The target is a mycothiol-dependent maleylpyruvate isomerase metal-binding domain-containing protein.

Target sequence: MTHEQPDSPTATTTSTSAELARWLDLQDRAHRAFELRLSAVQDWSSPTPDSEWDTRALVLHVVREQQRAHTLLSGGDESALRLEPVAPDLRSEWRRVTDSLRAVAQSVDPEATVQLGRDTVSAVELLQEQTADVTVHAWDLARATSSDERLDDELVAAVWELFAPQEATLRASGLYAAPVPVGAAASLQSRLLAITGRDDRLAA

Starting minibinder sequence: MKTFEEVSEEILEEAAEALTPENYDEVRKETIELIEEKTEAGEFTEDQGRKLTGSINRAFYLFLKKVRREQQ

The two are predicted to dock like this:
């Protein structure tokens, strides 16, 4: 590294570029995990682990979150999300939206920020949050379709790194139910699900 | 003596509980200023301060996601 690298040798700038590359790969893995389970949907009214959502509502939520991420990474704001209604064919919509999102995300500057409400967050932070959301909901969809519940180990580990130190924040957000107790031998996936209020020991 | 982990959790909990649709940007700003003060005072290392600031930004993101969900 020479003086032509004015960045502080702090982890922030260098790890932002490395973190972007890492989370682009993890996003792709999360998208494939959700799509695999989406392909297994036969009964759109089947219940999911979220008591307020049937399968259609769950999938619609996840598609809309991808639309939101695409809008924000393209320089829009949250008000623009209502400009693109979701078509009734949710499988086709998923593919269209995630293809577009992935294309925009791959051209994002590692230092980029996005407008979120009256403030900004980094593009890497947005990718992390969206990928974590898709990952946890891939498990919800696996439950709803009685398909393979096992998620990619590296993806689970990465999402665990985000959530584990912020358990209190997860509770306060109101997006997740209270944490579920786990045994000492619980897998990392079981621990991740548990801190989001999901109990993988319950019958589907 | 509280660990950094204990202090950071307290700061995160207080910020998350204070958030409203009307004040979230002010709460975020004030919390980041507190972290910067503790870092300058030597209570946090530079790396600890940056980590906690990132966690505050995540709490802010989660709060806005909650607001959007409730508006649907």
């Amino acid at each position: 590294m020479t003086h032509e690298q004015p960045d502080s040798p702090t982890a922030t700038t260098t790890s932002t570029s490395a973190e972007l590359a890492r989370w682009l790969d993890l996003q792709d893995r999360a998208h494939r995990a959700f799509e695999l389970r989406l392909s297994a949907v036969q009964d759109w009214s089947s219940p999911t682990p979220d008591s307020e959502w049937d399968t259609r509502a769950l999938v619609l939520h996840v598609v809309r979150e991808q639309q939101r991420a695409h809008t924000l990474l393209s320089g829009g704001d949250e008000s623009a999300l209502r400009l693109e209604p979701v078509a009734p064919d949710l499988r086709s919509e998923w593919r269209r939206v995630t293809d577009s999102l992935r294309a925009v995300a791959q051209s994002v500057d590692p230092e980029a920020t996005v407008q979120l409400g009256r403030d900004t967050v980094s593009a890497v932070e947005l990718l992390q949050e969206q990928t974590a959301d898709v990952t946890v909901h891939a498990w919800d969809l696996a439950r709803a379709t009685s398909s393979d519940e096992r998620l990619d180990d590296e993806l689970v580990a990465a999402v665990w790194e985000l959530f584990a130190p912020q358990e209190a924040t997860l509770r306060a957000s109101g997006l997740y139910a209270a944490p579920v107790p786990v045994g000492a031998a619980a897998s990392l996936q079981s621990r991740l699900l548990a801190i989001t209020g999901r109990d993988d020991r319950l019958a589907a | 003596m509280k660990t950094f982990e204990e202090v950071s959790e307290e700061i995160l909990e207080e910020a998350a509980e204070a958030l409203t649709p009307e004040n979230y940007d002010e709460v975020r700003k004030e919390t980041i200023e507190l972290i910067e003060e503790k870092t300058e005072a030597g209570e946090f290392t530079e790396d600890q301060g940056r980590k906690l600031t990132g966690s505050i930004n995540r709490a802010f993101y989660l709060f806005l996601k909650k607001v959007r969900r409730e508006q649907q």

All structures and binding effects described here are computed predictions, not laboratory measurements.

The first mutation, R58F in the binder's third helix, is predicted to improve binding greatly. Arg58 forms a salt bridge with target Glu129 and a hydrogen bond with Gln166. Phe58 gives up both, but still lies against those residues and Leu162, and reaches Phe163 as the binder shifts. This partly hydrophobic patch seems to suit a phenyl ring better than a charge. The mutant becomes the reference, on which further mutations are made.

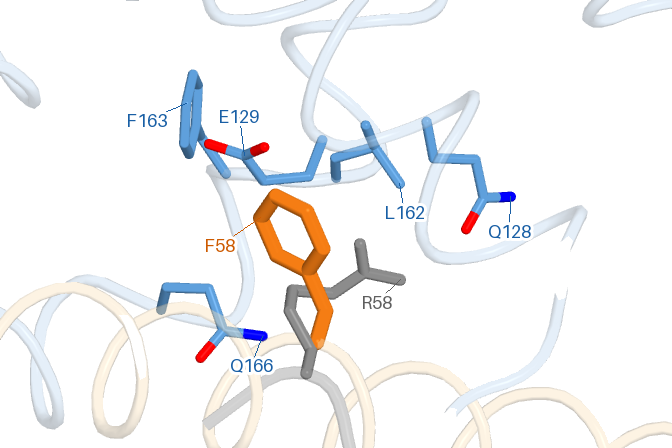
R58F beside target Glu129, Leu162, Phe163 and Gln166, with the old side chain gray, the new one orange and target residues blue. Only one of the repeated predictions is pictured each time, with dashes for its possible hydrogen bonds; the description keeps to bonds found in a majority of the models.

E13D/F63E, in the first and third helices, is predicted to be strongly deleterious. In the reference, Glu13 only grazes target Ala168 and Phe63 has no stable partner. The mutant docks differently, with Asp13 near target Glu78 and Glu63 against Asp119. Repulsion between acids may contribute, though neither mutation can be blamed individually.

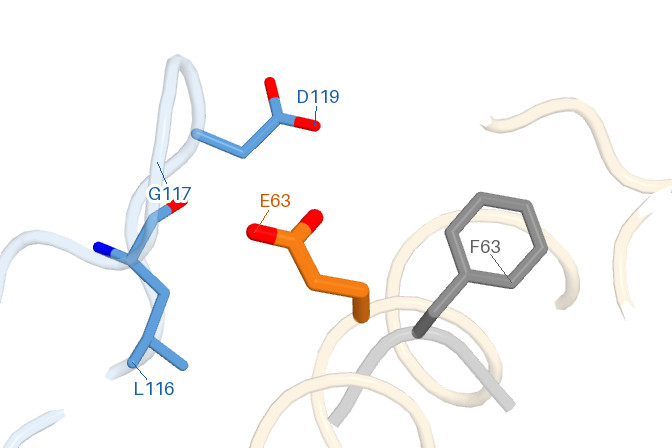
F63E near target Leu116 and Asp119, with the old binder overlaid on the new pose.

In the first helix, A16G is predicted to impair binding. Ala16 rests against target Ala168 and Thr169, whereas glycine only brushes that helix. Removing the methyl group probably costs both packing and helix stability.

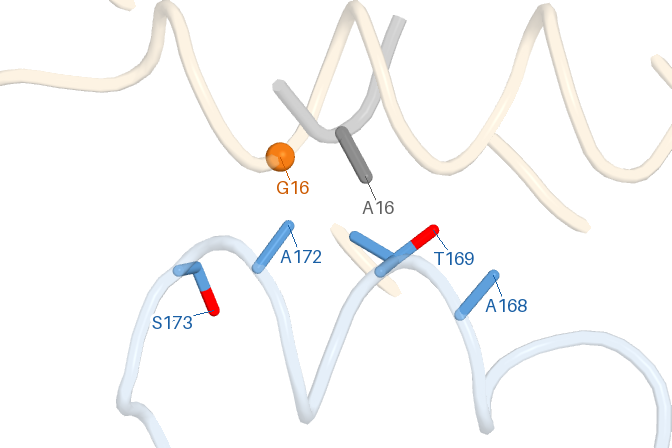
A16G with target Ala168, Thr169, Ala172 and Ser173.

The third-helix pair L62G/R69F is predicted to be severely damaging. No reliable docking emerges for this mutant. Leu62 contacts target Gln166 and Leu175 in the reference, while Arg69 has no lasting contact, so losing the leucine is the likelier cause, although the pair does not isolate it.

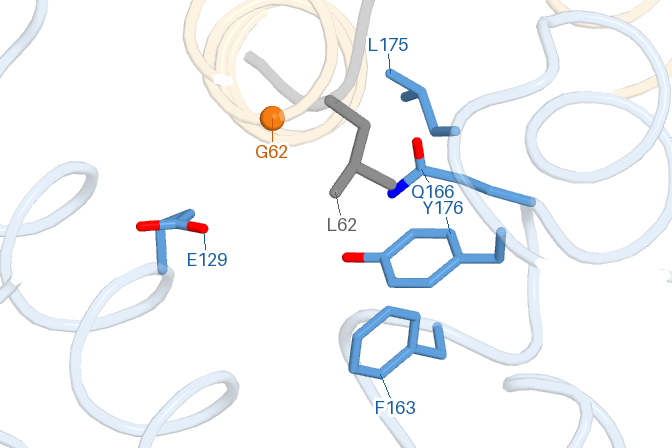
L62G with target Phe163, Gln166 and Leu175.

Y24E, in the second helix, is predicted to be deleterious. Tyr24 hydrogen-bonds to Arg118 and Asp119 in a target loop. Glutamate loses these bonds and brings a negative charge close to Asp119, which new salt bridges elsewhere apparently cannot offset.

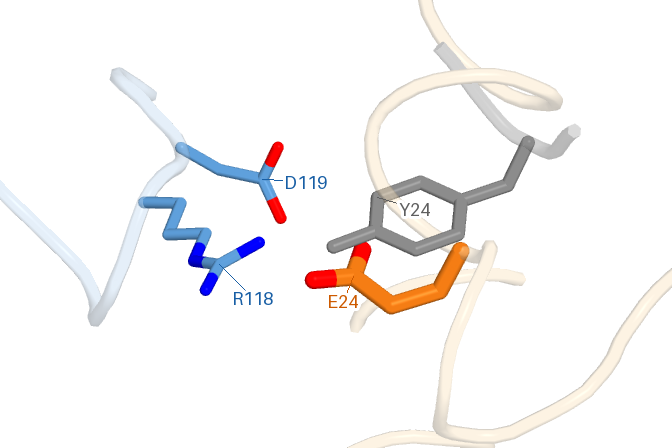
Y24E beside target Arg118 and Asp119.

L62Y is predicted to impair binding severely. The leucine's packing against target Gln166 and Leu175 gives way to an uncertain placement of the binder. Tyrosine may fit poorly here, but there are no dependable contacts to confirm this.

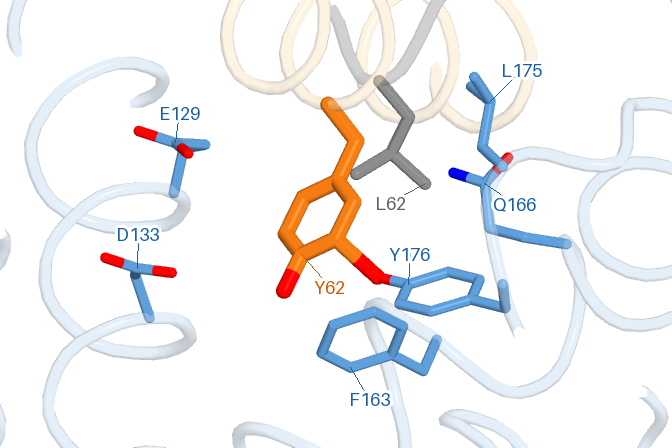
L62Y among target Glu129, Phe163, Gln166 and Leu175.

R69N, late in the third helix, is predicted to be beneficial. Arg69 has no consistent partner and Asn69 only skims target Leu175, so the contacts do not explain the gain. The reference now carries R58F/R69N.

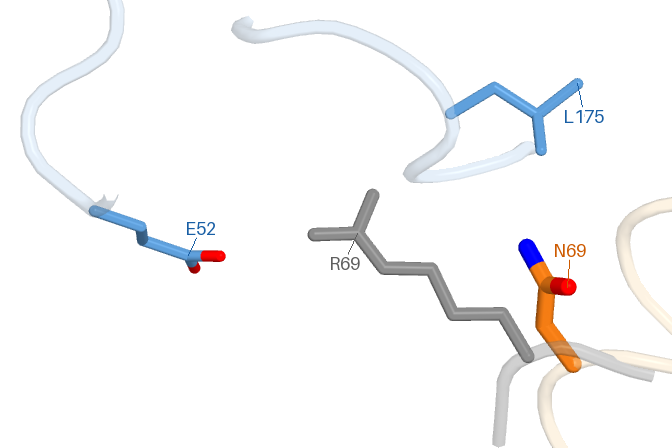
R69N with target Glu52 and Leu175.

Earlier in that helix, K51F is predicted to be highly damaging. Lys51 makes no persistent contact, while Phe51 meets target Pro165. The loss has no clear explanation, and shows that an added hydrophobic contact need not help.

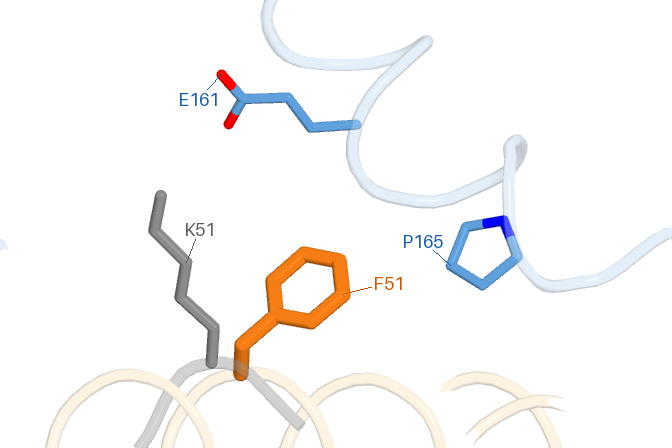
K51F near target Glu161 and Pro165.

A16G, repeated on the current reference, is predicted to be strongly deleterious. The binder shifts, and Gly16 trades alanine's packing against target Ala168 and Thr169 for a backbone hydrogen bond with Ser173. That bond appears a poor substitute for a side chain.

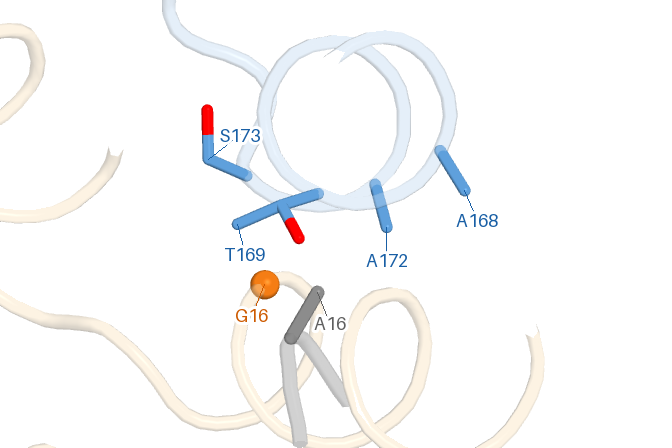
A16G opposite target Ala168, Thr169 and Ser173.

K65Y, in the third helix, is predicted to impair binding. Lys65 forms salt bridges with target Glu65 and Glu129 and touches Leu175. Tyrosine instead hydrogen-bonds to target Glu65, Arg68 and Gln130. This acidic region seems to prefer a positive charge to neutral hydrogen bonds.

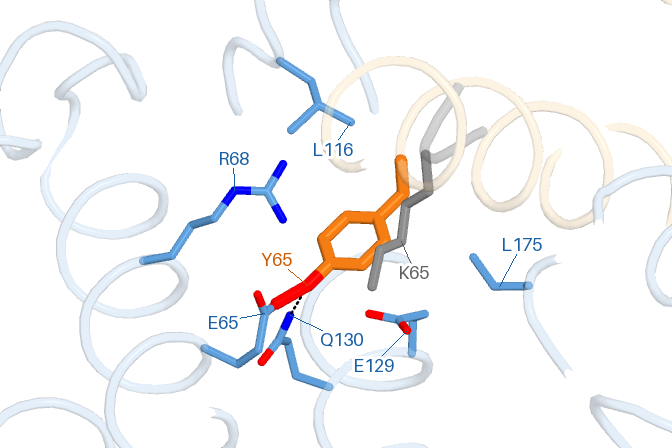
K65Y among target Glu65, Arg68, Glu129 and Gln130.

F58H is predicted to be severely deleterious. Phe58 sits against target Glu129, Leu162, Phe163 and Gln166, but with histidine the binder cannot be placed reliably. The smaller, more polar ring presumably covers this patch less well.

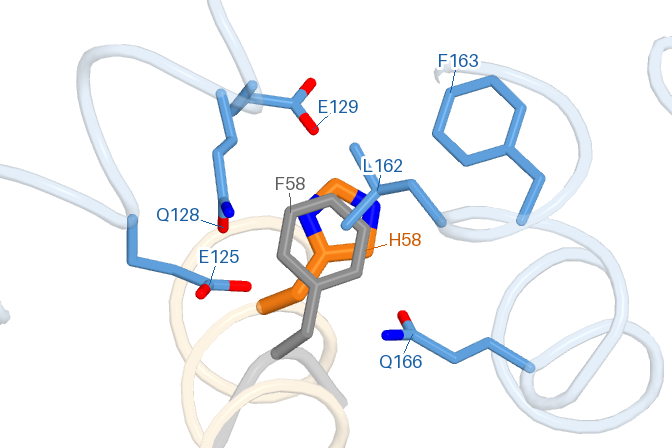
F58H with target Glu129, Leu162, Phe163 and Gln166.

At the same position, F58W is predicted to impair binding greatly. Tryptophan keeps most of phenylalanine's partners but exchanges target Phe163 for Gln128, and binder Leu62 parts from target Gln166. The fused ring may be too large to settle in the same way.

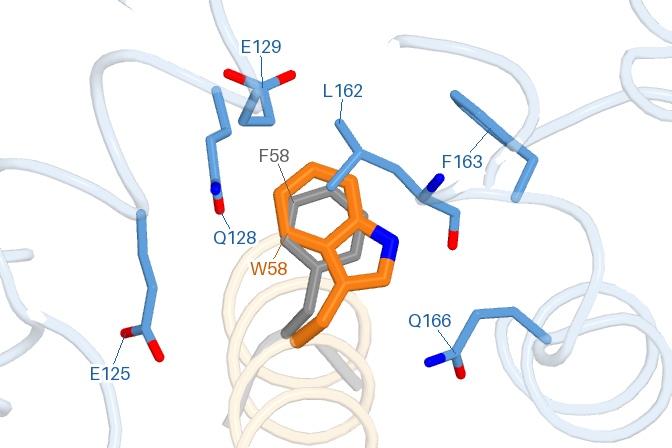
F58W with target Gln128, Glu129, Leu162 and Phe163.

Y61K, in the third helix, is predicted to be very damaging. Tyr61 spans target Leu116, Val121, Glu125, Leu126 and Glu129. Lysine keeps only the glutamates, forming a salt bridge with Glu125, and the binder shifts. The new charge pair apparently cannot replace the ring's hydrophobic packing.

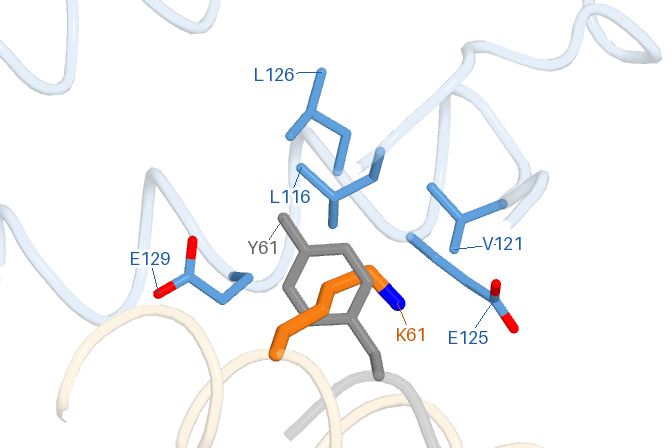
Y61K among target Leu116, Val121, Glu125 and Leu126.

A59L/F60I, also in the third helix, is predicted to be advantageous. Ala59 scarcely reaches target Gln166 and Thr169, whereas Leu59 lies against Thr169, Ala172 and Ser173. Position 60 goes from no stable contact to a glancing one with target Asp119. The binder shifts, and its Glu9 gains a salt bridge with target Arg171. The contacts point toward Leu59, but neither mutation is tested alone. Both join R58F/R69N in the reference.

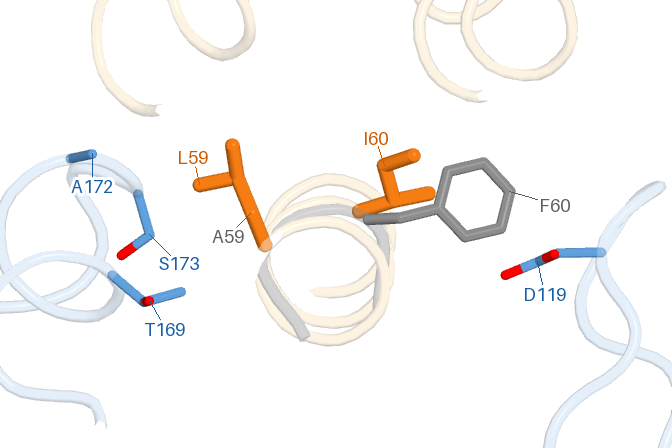
A59L/F60I with target Asp119, Thr169, Ala172 and Ser173, the old binder overlaid on the new pose.

F58Y is predicted to be neutral. In the shifted pose, Phe58 contacts target Gln166, Thr169 and Leu170; tyrosine retains these and adds Glu129. An uncharged, six-membered aromatic ring seems to be what matters. The reference keeps phenylalanine.

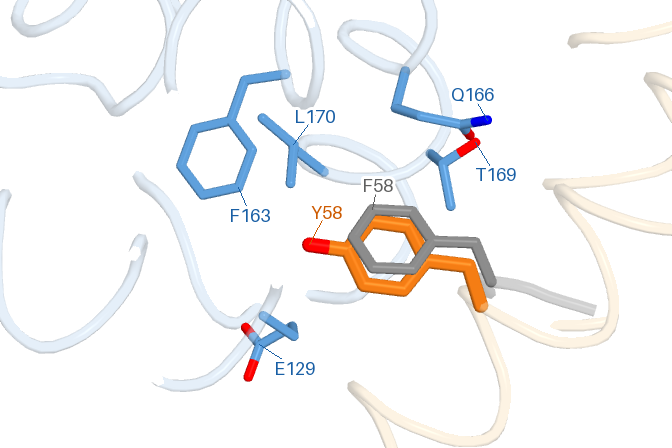
F58Y with target Glu129, Gln166, Thr169 and Leu170.

L12N/E22Y, in the first helix and the following loop, is predicted to be strongly damaging. Leu12 rests on target Ala168 and the Glu22 backbone hydrogen-bonds to target Arg118, while neither replacement holds a contact. Either loss, or both, could be responsible.

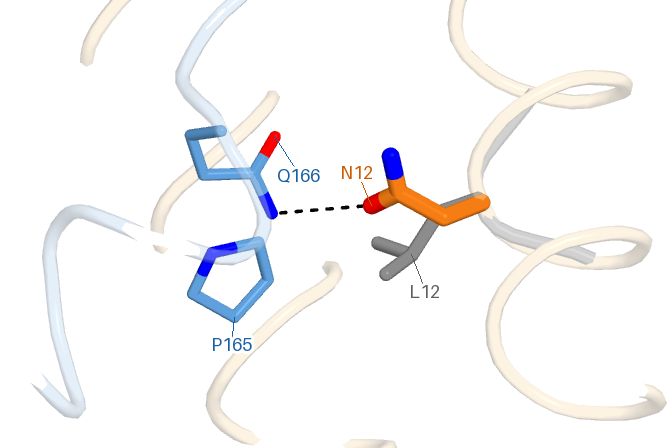
L12N near target Pro165 and Gln166, with the old binder overlaid on the new pose.

At the binder's C-terminus, Q72V is predicted to be tolerated, with essentially no change. Gln72 only grazes target Arg64 and valine finds no regular partner, so little seems to be at stake. The mutation is not carried forward.

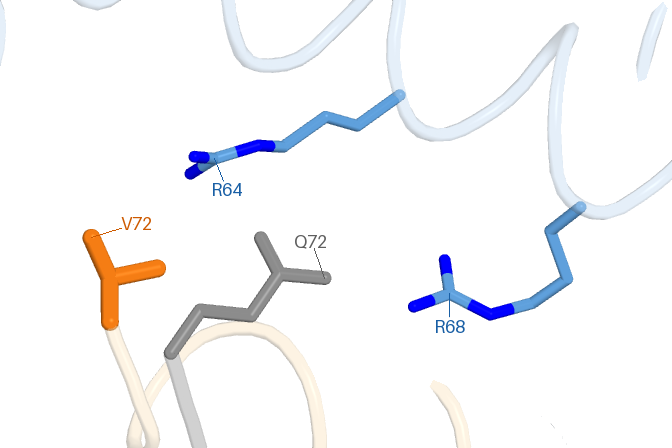
Q72V with target Arg64 and Arg68.

L62Y, made on the present reference, is predicted to impair binding. Leu62 contacts target Leu170, Ser173 and Leu175; tyrosine drops Ser173 and adds Glu129 and Phe163. Meanwhile binder Glu9, Leu12 and Tyr61 lose contacts with target Arg171, Ala168 and Leu126, respectively. The penalty is milder than before, but accommodating the ring seems to cost contacts elsewhere.

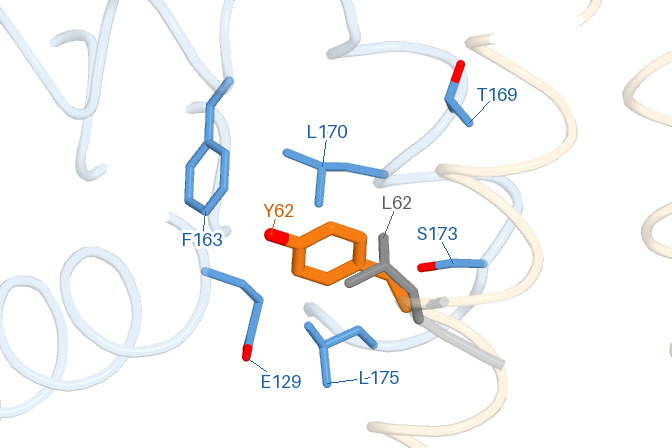
L62Y among target Glu129, Phe163, Leu170 and Leu175.

The best design overall carries R58F/A59L/F60I/R69N. It is predicted to bind far better than the starting design, with a confidently modelled interface.

Final sequence: MKTFEEVSEEILEEAAEALTPENYDEVRKETIELIEEKTEAGEFTEDQGRKLTGSINFLIYLFLKKVRNEQQ

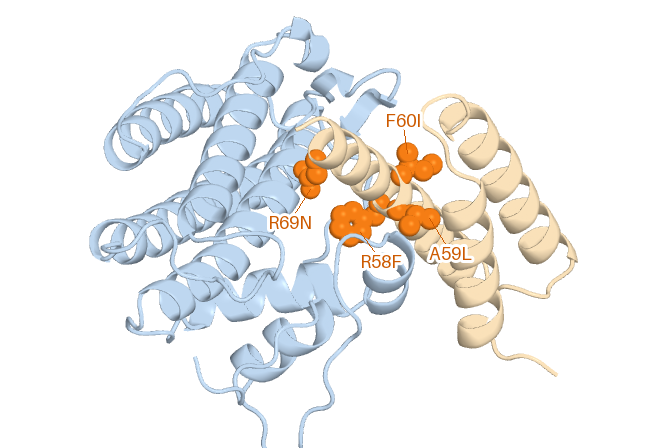
The final complex, with the target pale blue, the binder pale orange and side chains differing from the start as orange spheres.

For this target, the predictions favor a binder whose third helix presents hydrophobic side chains of well-matched size. Position 58 prefers phenylalanine or tyrosine against target Gln166, Thr169 and Leu170. Position 61 favors tyrosine over lysine across target Leu116, Val121 and Leu126, and position 62 favors leucine beside target Leu170 and Leu175. Binder Leu59 and Ile60 are favored as a pair, as is asparagine over arginine at 69, for unclear reasons.

Around this core, the predictions favor binder Lys65 facing target Glu129 and Asp133, binder Tyr24 at the target loop bearing Arg118 and Asp119, and binder Ala16 against the target helix containing Ala172. Binder Leu12 and Glu22 are best retained, though they are tested only together. The predictions disfavor arginine, histidine or tryptophan at 58, tyrosine at 62 or 65, phenylalanine at 51, glycine at 16, and new acidic side chains near target Asp119.